Biochemist: What is the target, and where does the binder sit?

Structural biologist: It is a DUF3168 domain-containing protein from Paraburkholderia, possibly just one domain of it. The site spans the N-terminus, the first helix, nearby loops and the C-terminal end. All structures here are computed, so every effect on binding is a prediction rather than a measurement.

Biochemist: The target sequence is MANSINAIVRVALDPLVDDRVFPGAAPPNTPTPYIAYQRVGGADSDTLDGISTTRNARMQVAVWSTSCEASTVLMDQAMAALCGDAIKGKPIGEPVDAYEEATKLYGSRLDISIWYST

Our starting helical minibinder is SLDELYSKESPMYPIMEKWNPKFEKLVKEAKKEVRKLYKEYKKKGKAGSKEFQKKLKKILDKYAKKLDKLSRELQKELRKNISEEDYELWKNNQ

Backbone model:
Amino acid sequence: MANSINAIVRVALDPLVDDRVFPGAAPPNTPTPYIAYQRVGGADSDTLDGISTTRNARMQVAVWSTSCEASTVLMDQAMAALCGDAIKGKPIGEPVDAYEEATKLYGSRLDISIWYST
Amino acid sequence: SLDELYSKESPMYPIMEKWNPKFEKLVKEAKKEVRKLYKEYKKKGKAGSKEFQKKLKKILDKYAKKLDKLSRELQKELRKNISEEDYELWKNNQ
């Protein structure tokens, strides 16, 4: 695995949820709390040398827990991890509450813009 | 195709077998440091504090730089050892 953005996102989030960080969706019956992440887009970039070595990822981060308060706290922790100086993620808007009837879990979702080298 | 690029028959396959463990070692080290920090501050009731967040940021920045350096070394080896077409396919899917 040579894509540093996925590694850094995983490293930043894994300790918050005892390694229960999943690309896309968590497996069935995953214990809470857990986090899913998904690339949902990205922006173009230009560089002064005319060759772009940076790319943008729009990462949708969803945190899940057994209460609205717990999911809100977990999202704050995820934002602190991804939006600091090491990763420099930029939140796109504010977190949005979610409830998933099939699992009866409370979630919080936020898209985060992250620039990375390829 | 991307499937062919990652297949056992690809010249990229032995290169990735050499390099993937190096990346996983760095990730494992980073996870260990972050877990230690979290456990320490949770015991103090200060997980999530400004001080915790500053120290977490320092760890993540350190490992982001190490991973980026390792990635540049991998890119250099790939450019020397696989076709330009295969390198561009790989790079565009990172």
């Amino acid at each position: 695995m040579a894509n540093s953005i996925n590694a850094i996102v995983r490293v930043a989030l894994d300790p918050l949820v005892d390694d229960r960080v999943f690309p896309g969706a968590a497996p069935p019956n995953t214990p809470t709390p857990y986090i899913a992440y998904q690339r949902v887009g990205g922006a173009d970039s230009d560089t002064l040398d005319g060759i772009s070595t940076t790319r943008n990822a729009r990462m949708q981060v969803a945190v899940w827990s057994t209460s609205c308060e717990a999911s809100t706290v977990l999202m704050d922790q995820a934002m602190a991890a991804l939006c600091g100086d090491a990763i420099k993620g930029k939140p796109i808007g504010e977190p949005v509450d979610a409830y998933e009837e099939a699992t009866k879990l409370y979630g919080s979702r936020l898209d985060i813009s992250i620039w990375y080298s390829t | 195709s991307l499937d062919e690029l990652y297949s056992k028959e690809s010249p990229m396959y032995p290169i990735m077998e050499k390099w993937n463990p190096k990346f996983e070692k760095l990730v494992k080290e980073a996870k260990k440091e972050v877990r230690k920090l979290y456990k320490e501050y949770k015991k103090k009731g200060k997980a999530g504090s400004k001080e915790f967040q500053k120290k977490l940021k320092k760890i993540l920045d350190k490992y982001a730089k190490k991973l980026d350096k390792l990635s540049r070394e991998l890119q250099k080896e790939l450019r020397k050892n696989i076709s330009e077409e295969d390198y561009e396919l790989w790079k565009n899917n990172q």

Each variant is compared with the parent, the best design so far. What does K91R do?

Structural biologist: It is predicted to bind worse. In binder helix 4, lysine only grazes target T118, while arginine hydrogen-bonds to that backbone and packs against target T53. However, binder K31 loses its salt bridge to target D19, which may outweigh the gain.

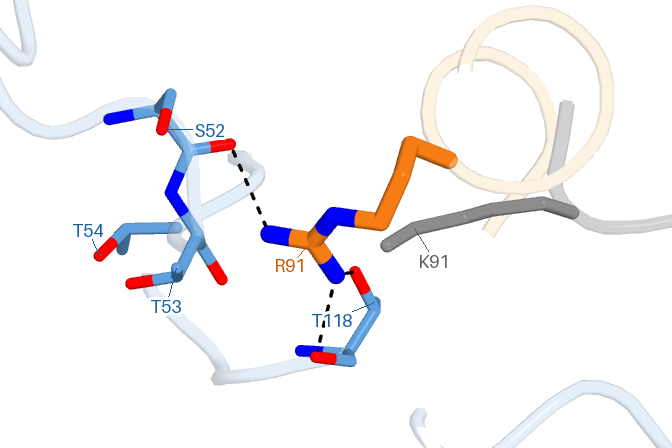
K91R near target T53 and T118, with the old side chain gray, the new one orange and target residues blue. In every panel, a dashed line is a polar contact in that particular model; some don't hold up in repeat predictions, and the text doesn't count them.

Biochemist: What about L56H, in helix 3?

Structural biologist: Predicted affinity falls sharply. Leucine lightly touches target A81, and with histidine the binder cannot be placed reliably. A polar ring may suit this nonpolar spot poorly.

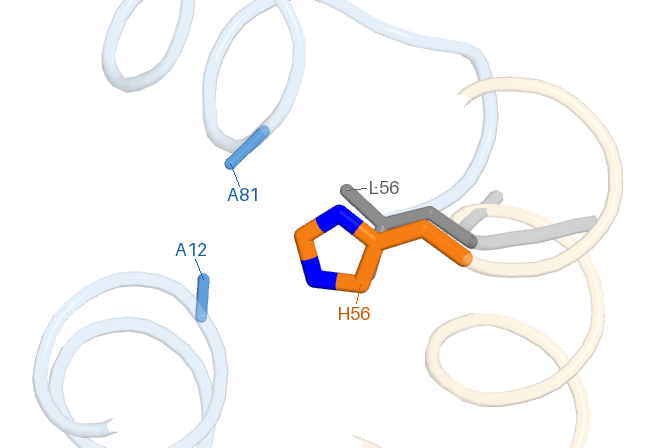
L56H with target A12 and A81.

Biochemist: And the smaller L56A?

Structural biologist: That is also expected to hurt badly, again leaving the pose uncertain. Alanine is nonpolar, so leucine's bulk probably matters too, despite its slight contact with target A81.

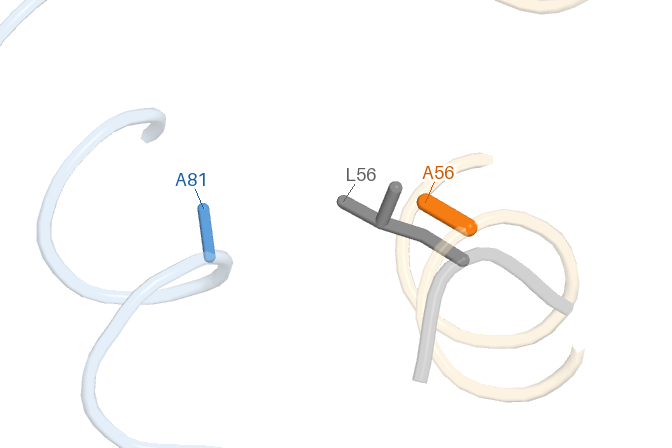
L56A with target A81.

Biochemist: Further along helix 3, how does D68Q fare?

Structural biologist: It is predicted to be neutral. Aspartate brushes target S117, and glutamine adds only glancing contact with target T53 and T118. Binder Q53 gains packing on target G84, while binder K31 loses its bridge to target D19. The starting design remains the parent.

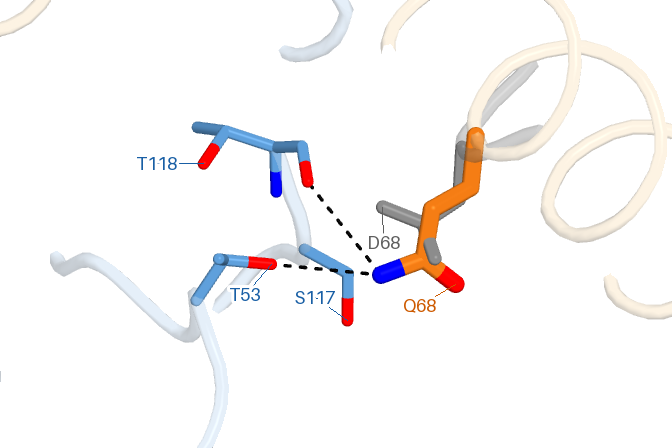
D68Q near target T53, S117 and T118, with the old binder laid onto the new pose.

Biochemist: What happens with L56K?

Structural biologist: It is predicted to be strongly deleterious, and no dependable pose emerges. Lysine puts a charge where leucine meets target A81. Together, these substitutions suggest a need for a sizeable hydrophobic side chain, perhaps partly to support the binder's fold.

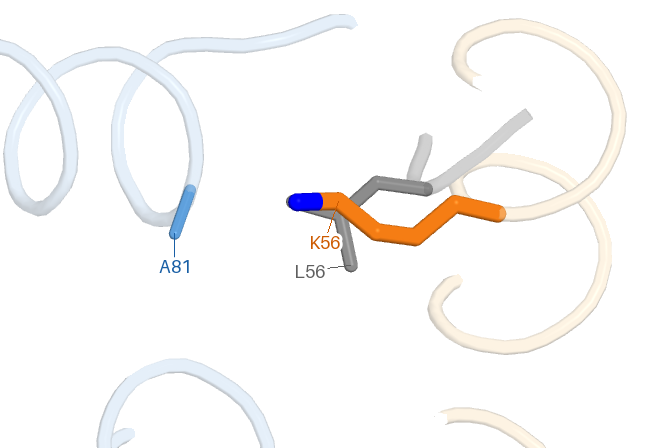
L56K with target A81.

Biochemist: Next door, K57R?

Structural biologist: Predicted affinity rises, and this variant becomes the parent. Lysine rests against target D85. Arginine hydrogen-bonds to that residue's backbone and packs on target A86, despite the nearby positive charge of target K88. Binder Q53 also gains packing on target G84 and a hydrogen bond to the A86 backbone, so the benefit may come from a better fit along this loop.

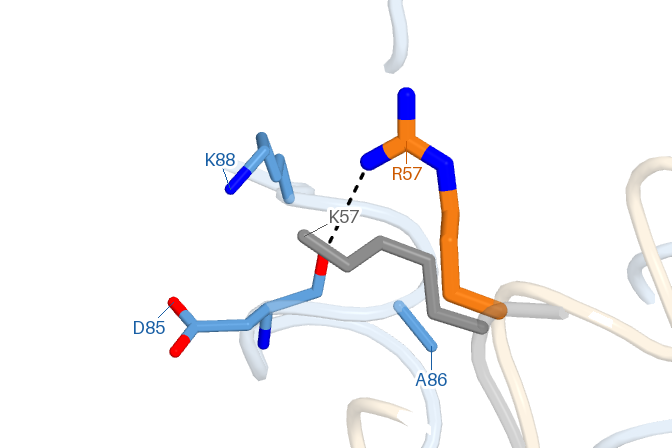
K57R near target D85, A86 and K88, with the old binder laid onto the new pose.

Biochemist: What does Q53N do in the same helix?

Structural biologist: It is predicted to impair binding. Glutamine packs on target G84 and hydrogen-bonds to the backbone of D85 and A86, whereas asparagine merely lies against D85. The shorter amide apparently cannot reach those partners.

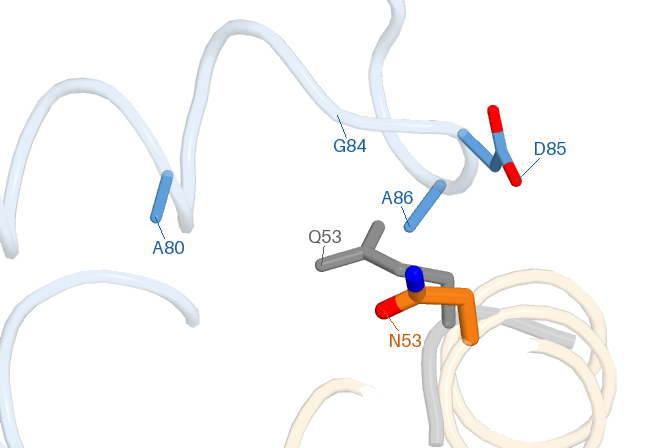
Q53N with target A80, G84, D85 and A86.

Biochemist: And S71M, later in helix 3?

Structural biologist: That variant is predicted to bind far worse. Serine just touches target M1, and methionine leaves the binder's placement unresolved. Crowding at the target's N-terminus is plausible, but no contacts establish it.

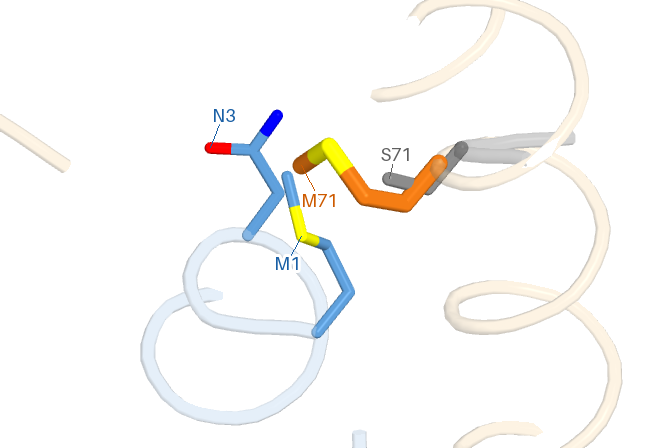
S71M near target M1 and N3, with the variant laid onto the earlier design's pose.

Biochemist: Turning to helix 2, what about A30Q?

Structural biologist: Expect it to hurt greatly. Alanine packs against target V11, and the glutamine variant has no trustworthy pose. A long polar side chain probably fits poorly against that hydrophobic surface.

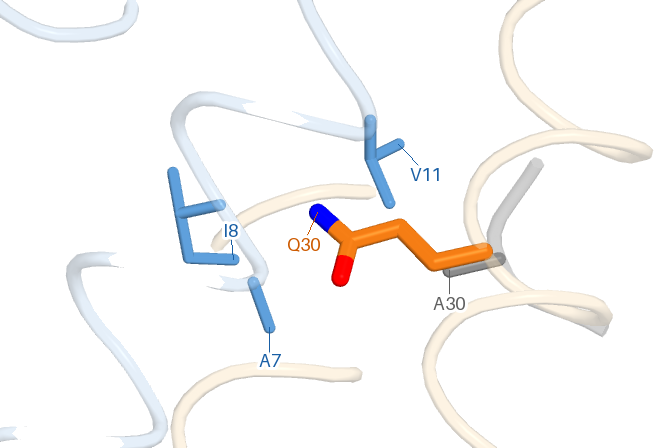
A30Q near target A7, I8 and V11, with the variant laid onto the earlier design's pose.

Biochemist: And the hydrophobic A30I?

Structural biologist: Predicted affinity drops steeply here too. Isoleucine still packs on target V11, but the binder shifts. Binder E24 loses its salt bridge to target R10, and binder L60 loses its packing on target I8. There seems to be too little room for a branched side chain.

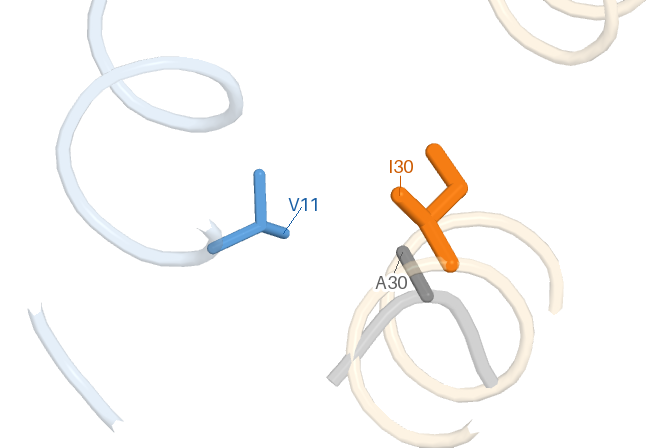
A30I with target V11.

Biochemist: How does F23P compare?

Structural biologist: It is predicted to be highly deleterious. Phenylalanine has no persistent target contact in this parent, and proline gains one with target M1. Yet the bridge from binder E24 to target R10 disappears. Proline lacks a backbone amide hydrogen and may distort helix 2.

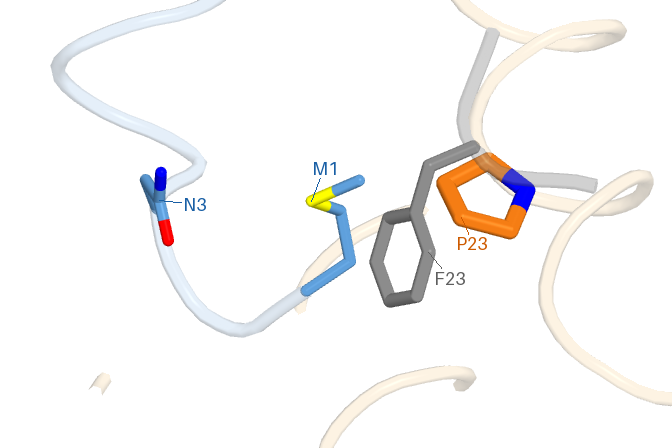
F23P with target M1 and N3.

Biochemist: A turn along, V27F?

Structural biologist: It is predicted to bind worse. Valine skims target A7, R10 and V11, while phenylalanine presses against M1, R10 and V11. Binder Y63 gains packing too, but the bridge from binder E24 to target R10 is lost, as is packing by binder K31 on target V11 and binder A64 on target I8. The ring seems to displace useful neighboring contacts.

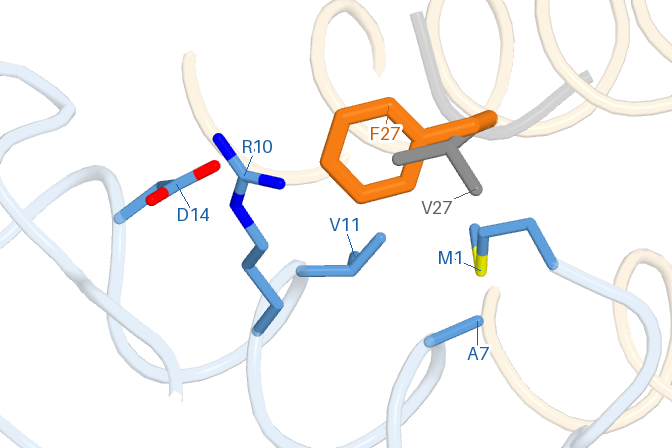
V27F with target M1, A7, R10, V11 and D14.

Biochemist: Back in helix 3, what does D68N do?

Structural biologist: It is predicted to improve binding greatly and becomes the parent, retaining K57R. Aspartate hydrogen-bonds to target S4 in the preceding parent. Asparagine keeps that bond, adds one to the target's S117 backbone and packs on T118, while the salt bridges of binder K31 and R35 rearrange. An amide can donate hydrogen bonds, unlike a carboxylate. Since glutamine gives no predicted gain in the starting design, length probably matters as well.

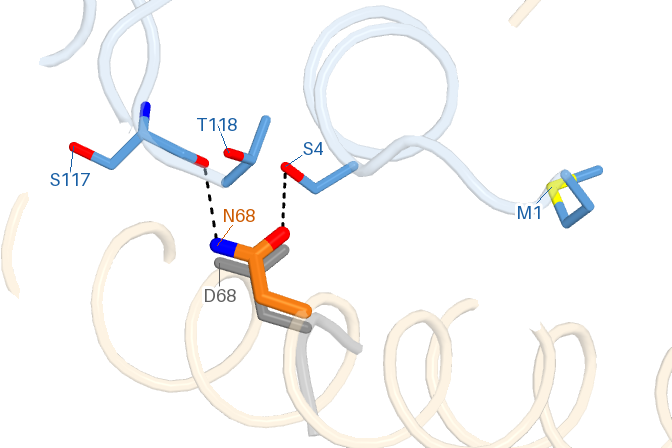
D68N with target M1, S4, S117 and T118.

Biochemist: What if we now revert with R57K?

Structural biologist: Predicted affinity is essentially unchanged, so the parent keeps arginine. Lysine still packs on target A86, losing the backbone hydrogen bonds to D85 and A86 but also the close approach to positive K88. Arginine's earlier advantage may depend on the rest of the interface.

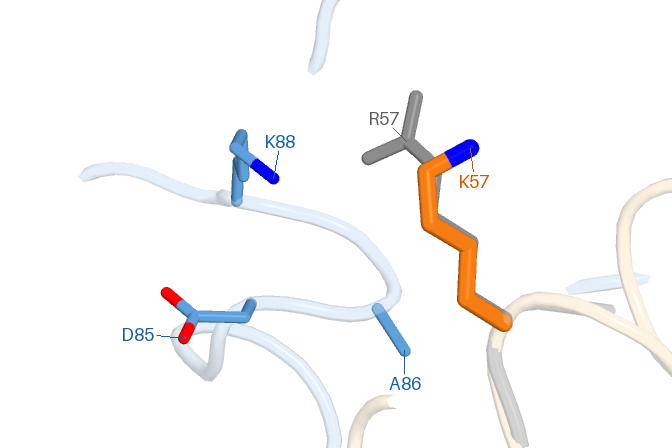
R57K with target D85, A86 and K88.

Biochemist: And L89V, in helix 4?

Structural biologist: It is predicted to be neutral. Neither side chain makes lasting contact with the target. Binder R57 loses its hydrogen bond to the target's A86 backbone, at no apparent cost.

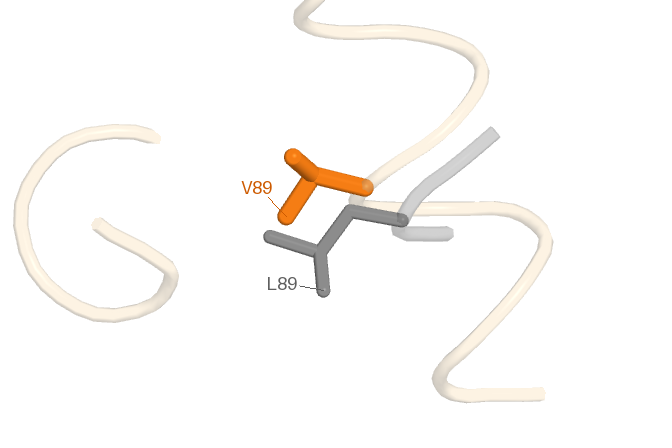
L89V, with no target residue close enough to be drawn.

Biochemist: What about R35I, in helix 2?

Structural biologist: Little change in binding is expected. Arginine forms salt bridges with target D14 and D18, whereas isoleucine only brushes D14 and P15. Binder V34 gains packing on target P15, which may compensate, or the bridges may contribute little.

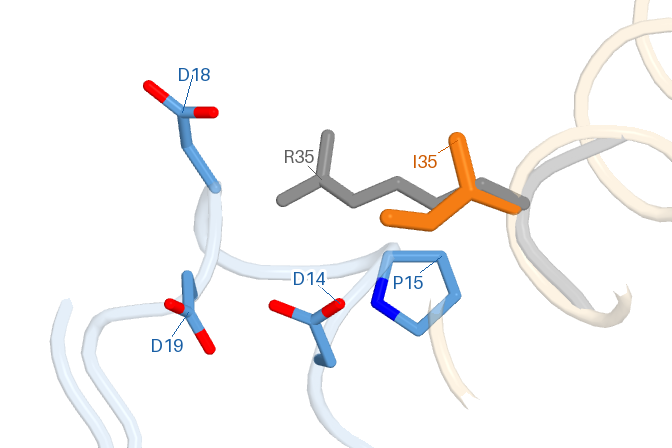
R35I with target D14, P15, D18 and D19.

Biochemist: How does A30S fare?

Structural biologist: It is predicted to impair binding severely. Serine hardly touches target V11, where alanine packs, and binder L60 loses its packing on target I8. Binder K31 and R35 also swap acidic partners. With glutamine and isoleucine, this suggests the position needs something both small and nonpolar.

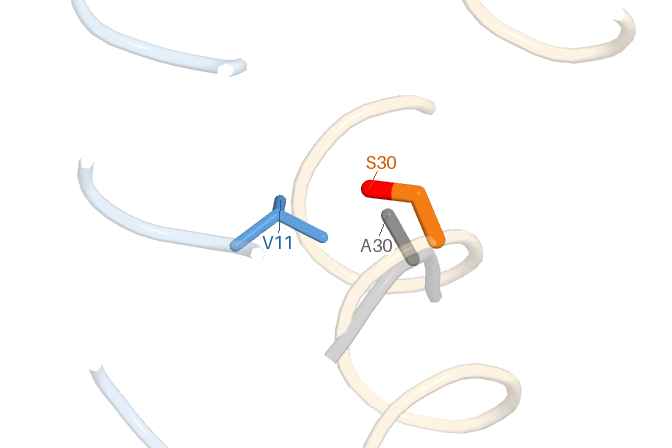
A30S with target V11.

Biochemist: And L67F, in helix 3?

Structural biologist: Predicted affinity stays about level. Leucine packs on target S4, and phenylalanine extends that contact to A2, N3 and A7. But binder L60 and A64 both lose their packing on target I8, so the gains and losses may cancel.

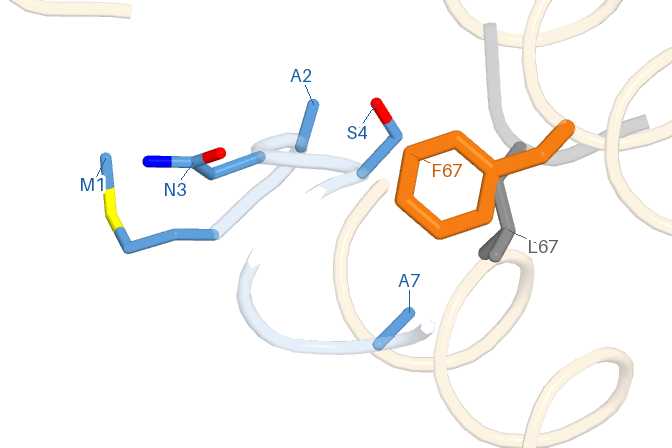
L67F with target M1, A2, N3, S4 and A7.

Biochemist: Which design comes out best overall?

Structural biologist: The one carrying K57R and D68N. It has a confidently modeled interface and is predicted to bind far better than the start.

Its sequence is SLDELYSKESPMYPIMEKWNPKFEKLVKEAKKEVRKLYKEYKKKGKAGSKEFQKKLRKILDKYAKKLNKLSRELQKELRKNISEEDYELWKNNQ

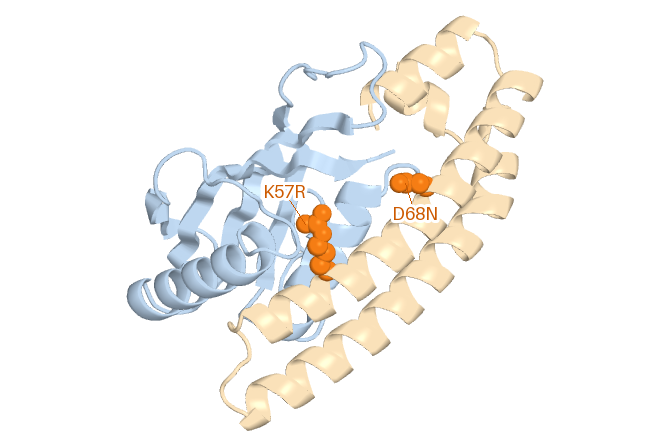
The final complex, with the target pale blue, the binder pale orange and the side chains changed from the start as orange spheres.

Biochemist: So what does this target want from a binder?

Structural biologist: The predictions favor close nonpolar packing around target I8 and V11, supplied by binder A30, V34, L60 and A64, with alanine specifically at 30. Beside the target's G84 to A86 loop, they favor binder L56 and the reach of Q53, with arginine or, once N68 is present, lysine at 57. At binder 68 they favor asparagine, whose short amide links target S4 to the S117 backbone. The bridge from binder E24 to target R10 seems worth preserving, while binder positions 35, 67 and 89 tolerate the substitutions tried.

They argue against bulk at binder 27, 30 and 71, polarity at 30, small or polar side chains at 56, shortening Q53, proline at 23 and arginine at 91. A new contact is not expected to help if it unsettles the packing and salt bridges already there.